Designing a minibinder against an L1 RRM domain-containing protein

The target is an L1 transposable element RRM domain-containing protein from Pleurodeles waltl, possibly just one domain of it: MITTDINIMKDDQAKLSDRLKQTESTVADILLTHNDNKNGIAKLQQQTEALQERIEDAEGRLRRNNIRIIGLPEGKEGKDPTRYIETWLQSIAKDKLSIHFVVEREHRIPGRKPIPGAPARPVRARILNYRDRDVTLQVA

The starting binder has 82 residues: GNYQPYQFEGYSFFQGEDQVVLLVPEDEDDGGEEDDDDENELVIVVVPVPNAAELSEAELRAGFRRLLAIYRAWRRARRRRR

Here is the predicted structure of the unmutated complex.
């Protein structure tokens, strides 16, 4: 009677010990996975920062006084080319580049109007770039 | 216009709805035709691509490499000296 109870308790203790070992192994795996995730997050953050720096560099390029647009279909700028170019550049730069465009002047680079299907003449535009309307008003 | 920005091989690339837009530094593009002022000119290349917004990043990357090769060939043909 007592001997049988002792053997049952020893068996239960062995099963619990096995479960504990298994739990410890699972926890170790979780910790390794956590470290991998942590390192992956840090890498993604670094990549995000690098991409942001590249976007800011592109923003600086768009702030230049002169741009040349290649591949804009002939006549797409319509009757108000200045407004078309301003709006189009702003749509590209909107939430990504954080600058305002004011097109001072623009024109198609001189040449014959191409026949249909031929490459469009490049557009050259001079822009006034500024980062903030409030800053511009302060200078004025 | 809704444009998604990408950076491929040091170039800024924007995915639009029916076109892709590439920003190119003007280091070599306009050296012989400067008129009066600063040498800082940005070149923007527009390529129409039907349903460009539906392209995956992998498709954009493959198309970007092809586009860049075409642009470089065009630039070389425009430039009389190198």
């Amino acid at each position: 009677m007592i001997t049988t109870d002792i053997n049952i308790m020893k068996d239960d203790q062995a099963k619990l010990s096995d479960r504990l070992k298994q739990t410890e192994s699972t926890v170790a795996d979780i910790l390794l996975t956590h470290n991998d995730n942590k390192n992956g997050i840090a890498k993604l953050q670094q990549q995000t920062e690098a991409l942001q720096e590249r976007i800011e560099d592109a923003e600086g390029r768009l702030r230049r006084n002169n741009i040349r647009i290649i591949g804009l279909p002939e006549g797409k700028e319509g009757k108000d080319p200045t407004r078309y170019i301003e709006t189009w550049l702003q749509s590209i730069a909107k939430d990504k580049l954080s600058i305002h465009f004011v097109v001072e002047r623009e024109h198609r680079i001189p040449g014959r109007k191409p026949i249909p299907g031929a490459p469009a003449r490049p557009v050259r535009a001079r822009i006034l770039n500024y980062r903030d309307r409030d800053v511009t008003l302060q200078v004025a | 216009g809704n444009y998604q920005p990408y950076q491929f091989e040091g170039y800024s690339f924007f995915q639009g709805e029916d076109q892709v837009v590439l920003l190119v530094p003007e280091d070599e593009d306009d050296g012989g035709e400067e008129d009066d002022d600063d040498e800082n000119e940005l070149v923007i290349v527009v390529v129409p691509v039907p349903n460009a917004a539906e392209l995956s990043e992998a498709e954009l990357r493959a198309g970007f490499r092809r586009l860049l090769a075409i642009y470089r060939a065009w630039r070389r043909a425009r430039r009389r000296r190198r």

The binder's fourth strand lies along a target strand, with backbone hydrogen bonds from binder L42, I44 and V46 to target N66, R68 and I70. Nearby, binder Y3, F14 and V21 meet a target helix carrying W88 and I92. All structures here are modelled, so read every effect on binding as a prediction rather than a measurement. Each variant is built from the best design so far, called the parent, and every swap is in the binder.

We begin with D30E and D35G, at loop positions with no lasting target contact. The pair is evaluated for its effect on binding, and the predicted call is neutral. The pose shifts, but neither new residue engages the target, and the parent stays.

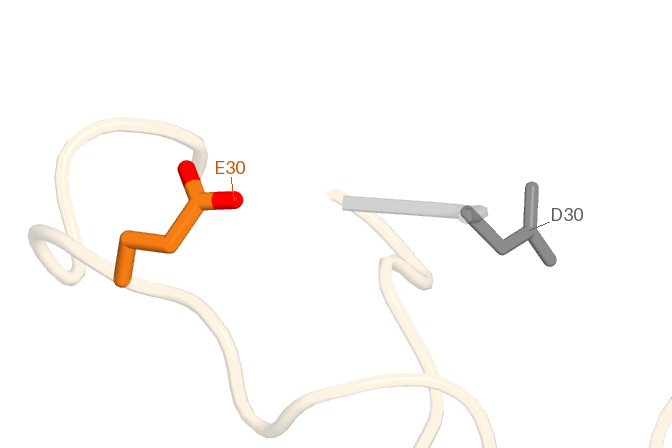
D30E, with the old binder overlaid on the new pose and no target residue near enough to draw; close-ups show old side chains gray, new ones orange and target residues blue. Each close-up shows one of several predicted models, with close polar atoms joined by dashes; the text counts only contacts that most of the models share.

Next come Q19E and V46M. Q19, on strand 3, grazes target W88, while V46 rests against target G71 and W88. Predicted binding improves, and this variant becomes the parent. E19 hydrogen-bonds to W88, and M46 keeps the backbone bond while also reaching target L72 and P73. A better acceptor for the tryptophan NH or a longer side chain at the strand's end could explain the gain.

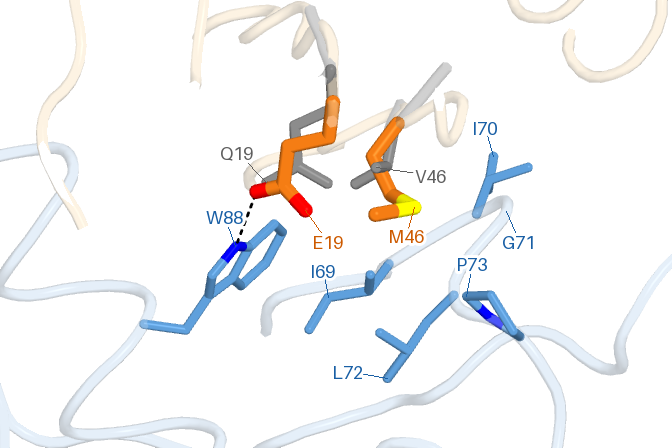
V46M and Q19E with target I70, G71, L72, P73 and W88.

E39L alters a loop residue that hydrogen-bonds to target N66 and pairs with R126, and I44V shortens one touching target I67 and W88. The bottom line is that predicted binding is essentially unaffected, so neither is kept. L39 only brushes target R64, while V44 retains its backbone bonds and contacts I69 and W88. The loop's polar links appear dispensable.

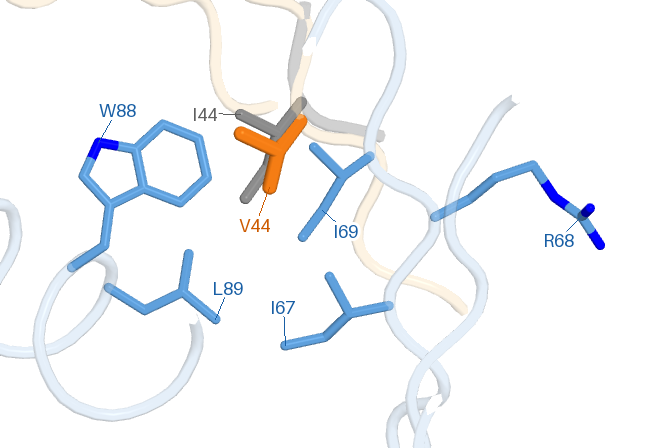
I44V with target I67, R68, I69 and W88.

E41Y and V45L both lie on strand 4, where E41 forms a salt bridge with target R68 and V45 touches I70. The computed consequence for complex formation is a loss, and the parent stands. Y41 lies against target N66 and R68 but has no charge to offer, and L45 still meets I70. The missing salt bridge is a plausible cause, though leucine also suits a strand less well than valine.

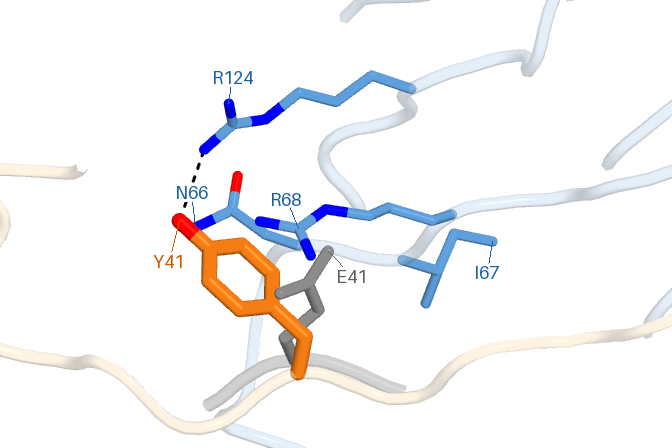
E41Y with target N66, R68 and R124.

S12F and L23F change residues on strands 2 and 3 that make no consistent target contact. Judged against the parent, the variant's predicted hold is firmer, and both swaps carry forward. F12 reaches target A58, L62 and L97, and F23 reaches L62, I92 and L97. Together the rings probably bury a hydrophobic patch that the smaller side chains left open.

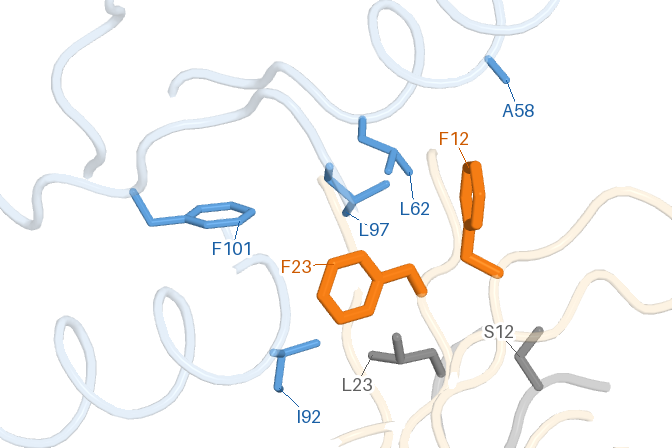
L23F and S12F with target A58, L62, I92 and L97.

F23K replaces the ring on target L62, I92 and L97, and R78K changes a helix residue near the like-charged target R68. The predicted call is strongly unfavorable, and the variant is dropped. K23 sits near target K96, and binder F12 loses A58 and L62. Since K78 merely preserves an existing repulsion, the likelier culprit is a positive charge placed between hydrophobic residues and a lysine.

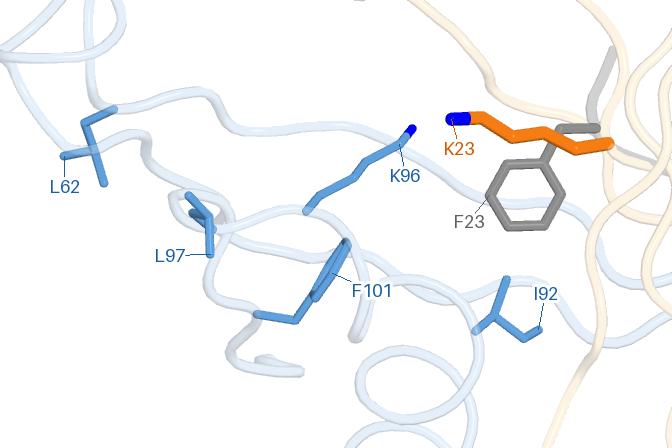
F23K with target L62, I92, K96 and L97.

Now take F14Y with F23L. F14 touches target I92 and K96, next to F23 on the hydrophobic patch. Modelled binding deteriorates sharply, so the parent remains. Y14 keeps only I92, L23 makes no stable contact, and the unchanged F12 comes away from the patch. This suggests that the rings support one another, although the added hydroxyl may have its own cost.

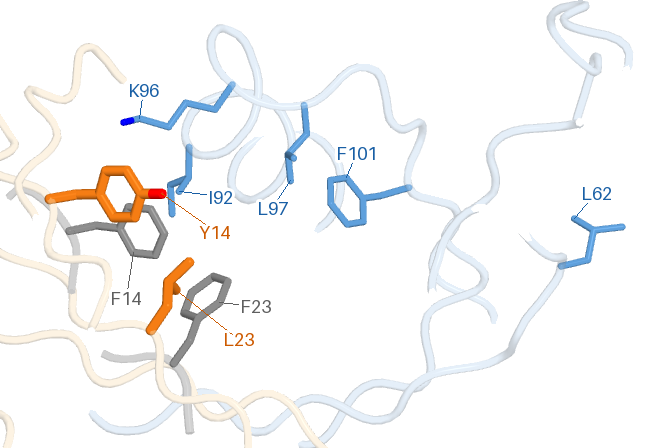
F14Y and F23L with target L62, I92, K96 and L97.

E19Y replaces the hydrogen-bond partner of target W88, and D36N changes a loop residue without a regular contact. The bottom line is much poorer predicted binding, and both are discarded. The binder cannot be placed reliably on the target, so there are no new contacts to explain the result.

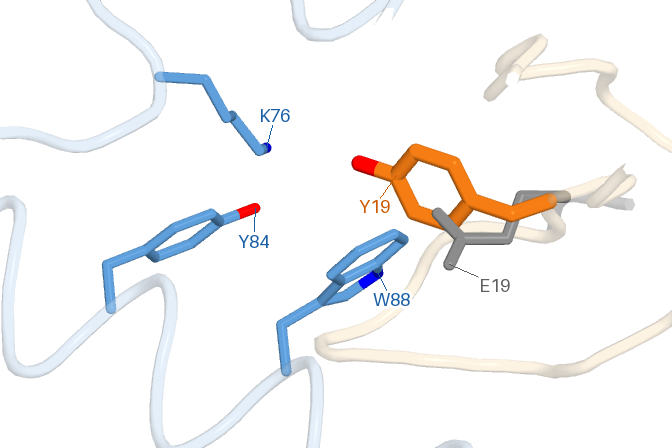
E19Y with target K76, Y84 and W88.

F12L and F14L act on strand 2, where F12 covers target A58, L62 and L97 and F14 meets I92 and K96. For complex formation, the predicted result is a large loss, leaving the parent in place. L12 just skims A58, and L14 just skims I92. Leucine is hydrophobic too, but apparently lacks the reach and broad face needed here.

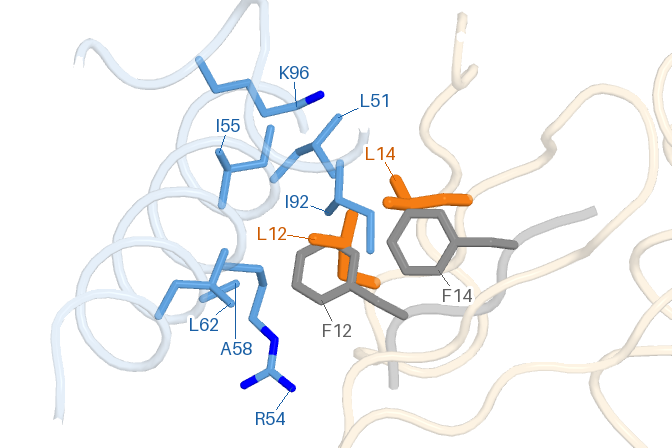
F12L and F14L with target A58, L62, I92 and K96.

F23W enlarges the ring on target L62, I92 and L97, while I44K changes a residue nestled against target I67, I69 and W88. Compared with the parent, the modelled hold is far looser, and the variant is set aside. No trustworthy pose emerges. Crowding by tryptophan and burial of a lysine are both possible reasons, which we cannot separate.

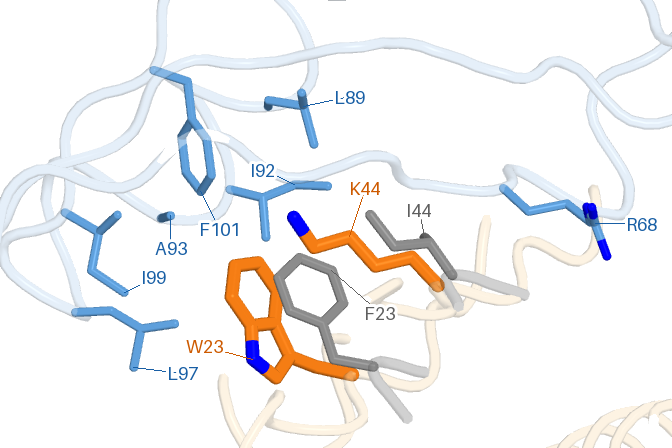
I44K and F23W with target R68, L89, I92, L97 and F101.

F12E replaces the ring on target A58, L62 and L97, together with R78K near target R68. The computed verdict is unfavorable, so the parent is retained. E12 finds no lasting partner, K78 still faces a like charge, and binder F23 and L42 both lose L62. A carboxylate is presumably a poor cover for this nonpolar surface.

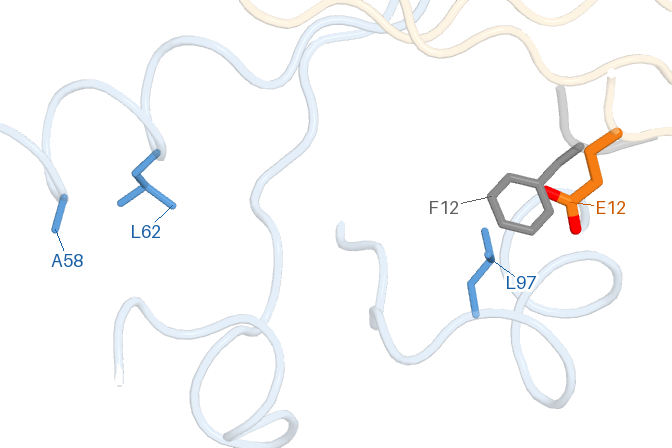
F12E with target A58, L62 and L97.

F23L is now paired with L42I. Beside F23 on the patch, L42 contacts target L62, R64, I67 and F101. Predicted binding deteriorates, and neither swap survives. The pose shifts, L23 again makes no steady contact, and I42 keeps only its backbone bonds. Isoleucine branches closer to the backbone and may not fill the same space, though F23L could account for the loss.

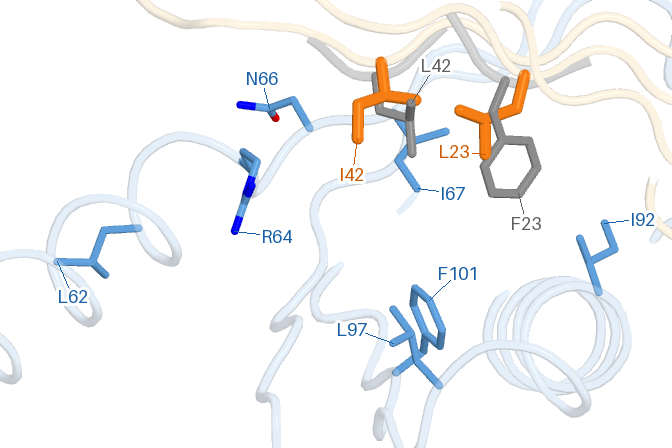
L42I and F23L with target L62, R64, I67, I92 and F101.

G1S changes the first residue, which lightly touches target S91, and W74R replaces a helix residue lying on target R68 and I70. The bottom line is improved predicted binding, making this the new parent. S1 remains marginal and R74 has no stable contact, while binder D27 gains a salt bridge to target R64. The swapped residues' own contacts do not explain the gain.

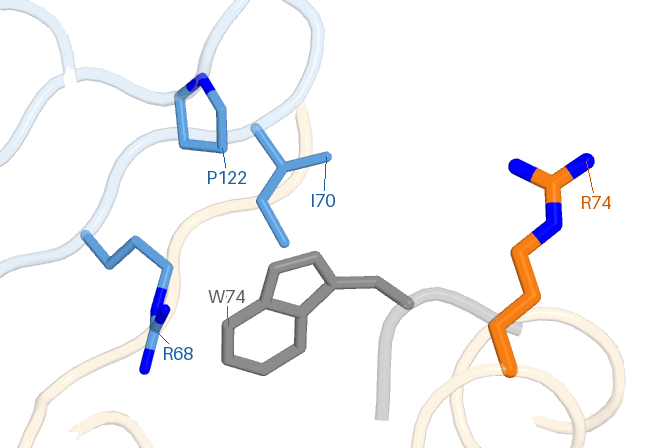
W74R with target R68, I70 and P122.

P5A and P25N replace prolines on strands 1 and 3, the former touching target K96 and the latter R61 and L62. The expected effect on complex formation is a loss, so the parent stays. A5 still meets K96, but N25 makes no lasting contact, and binder F12 loses A58 and E59. Proline at 25 may supply a rigid, nonpolar edge to the patch.

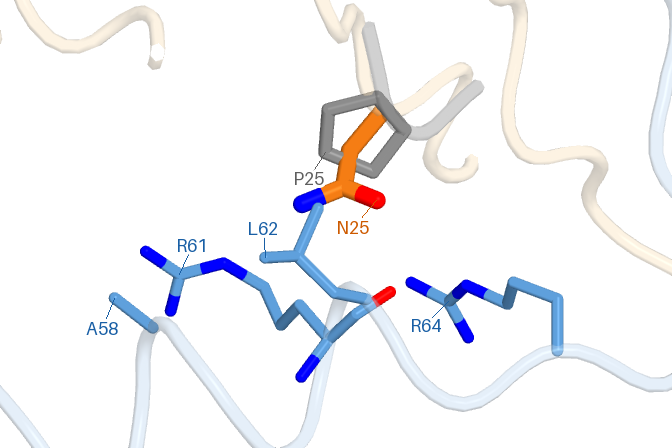
P25N with target A58, R61, L62 and R64.

E41D shortens the acid paired with target R68 and R124, and V43E changes a residue resting on target I70. Against the parent, the predicted grip is far looser, and the variant is rejected. D41 contacts target N65 and N66 but neither arginine, while E43 pairs with R68 and leaves I70. The new salt bridge seemingly cannot repay the lost ones and the lost nonpolar contact.

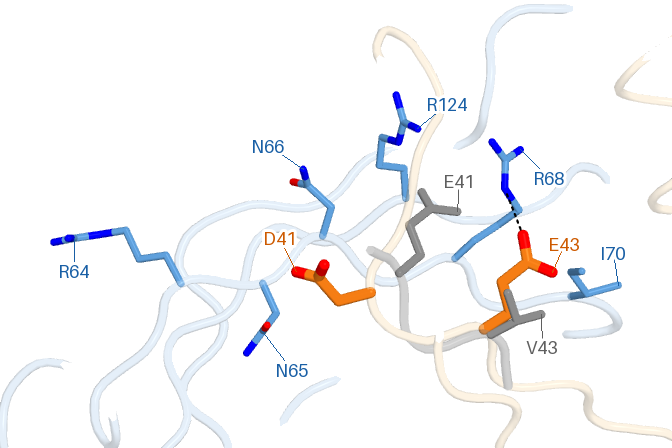
E41D and V43E with target N65, N66, R68, I70 and R124.

F14L and V43I alter residues touching target I92 and L97, and target I70, respectively. The predicted call is strongly unfavorable, and the parent is kept. I43 still meets I70, but L14 loses L97, the pose shifts, and binder F12 leaves A58, E59 and L62. As with the earlier swaps at 14, losing phenylalanine may unsettle the cluster, though V43I could contribute.

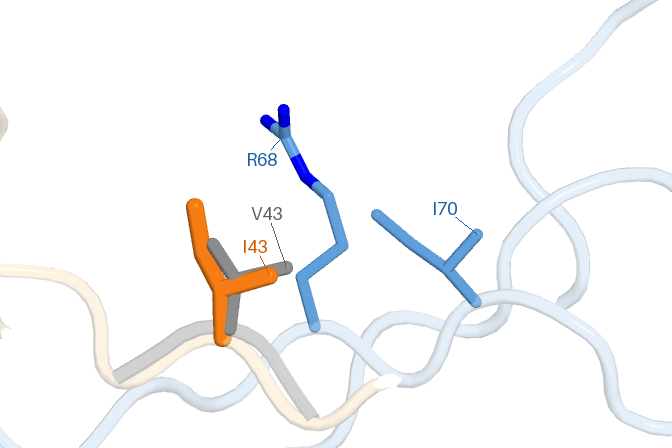
V43I with target R68 and I70, the old binder overlaid on the new pose.

D37E lengthens a loop residue paired with target R124, and M46Q changes one touching target L72 and W88. Modelled binding remains comparable, so neither is adopted. E37 loses the salt bridge, while Q46 gives up L72 but keeps W88 and the backbone bond to I70. Methionine itself therefore seems inessential.

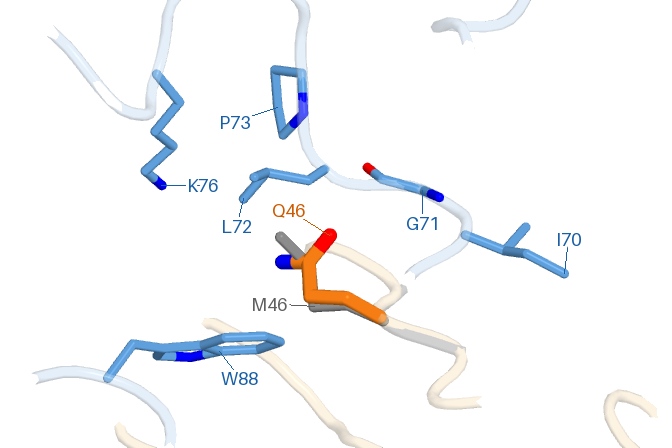
M46Q with target I70, L72 and W88.

The best design overall carries G1S, S12F, Q19E, L23F, V46M and W74R. It is predicted to bind far better than the start, with a confidently modelled interface: SNYQPYQFEGYFFFQGEDEVVLFVPEDEDDGGEEDDDDENELVIVMVPVPNAAELSEAELRAGFRRLLAIYRARRRARRRRR

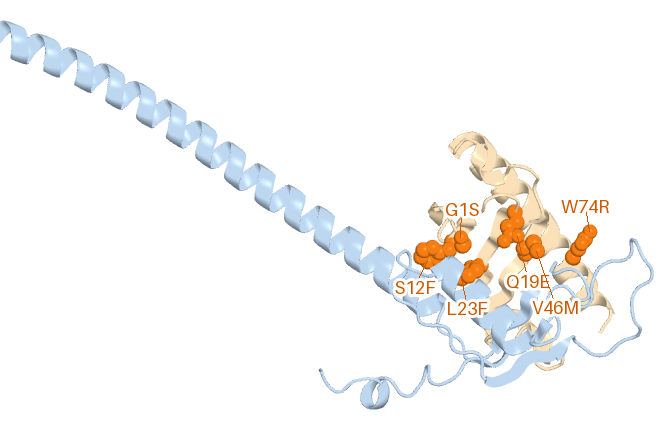
The final complex, with the target pale blue, the binder pale orange and side chains that differ from the start as orange spheres.

For this target, the predictions favor a binder strand paired with target N66, R68 and I70, beside a hydrophobic cover over target A58, L62, I92 and L97. They favor phenylalanine at binder positions 12, 14 and 23, flanked by P25 and L42. Along the pairing strand, they favor glutamate at 41 to reach target R68 and R124, valine at 43 and 45 against I70, and isoleucine or valine at 44 against W88. Position 46 accepts methionine or glutamine, and the loop positions tested between 30 and 39 look mostly forgiving.

The predictions argue against charges on the hydrophobic patch, replacing its rings with leucine, and shortening or neutralizing E41. Because the swaps came in pairs, these preferences are inferences, best supported where several variants agree, as at 12, 14 and 23.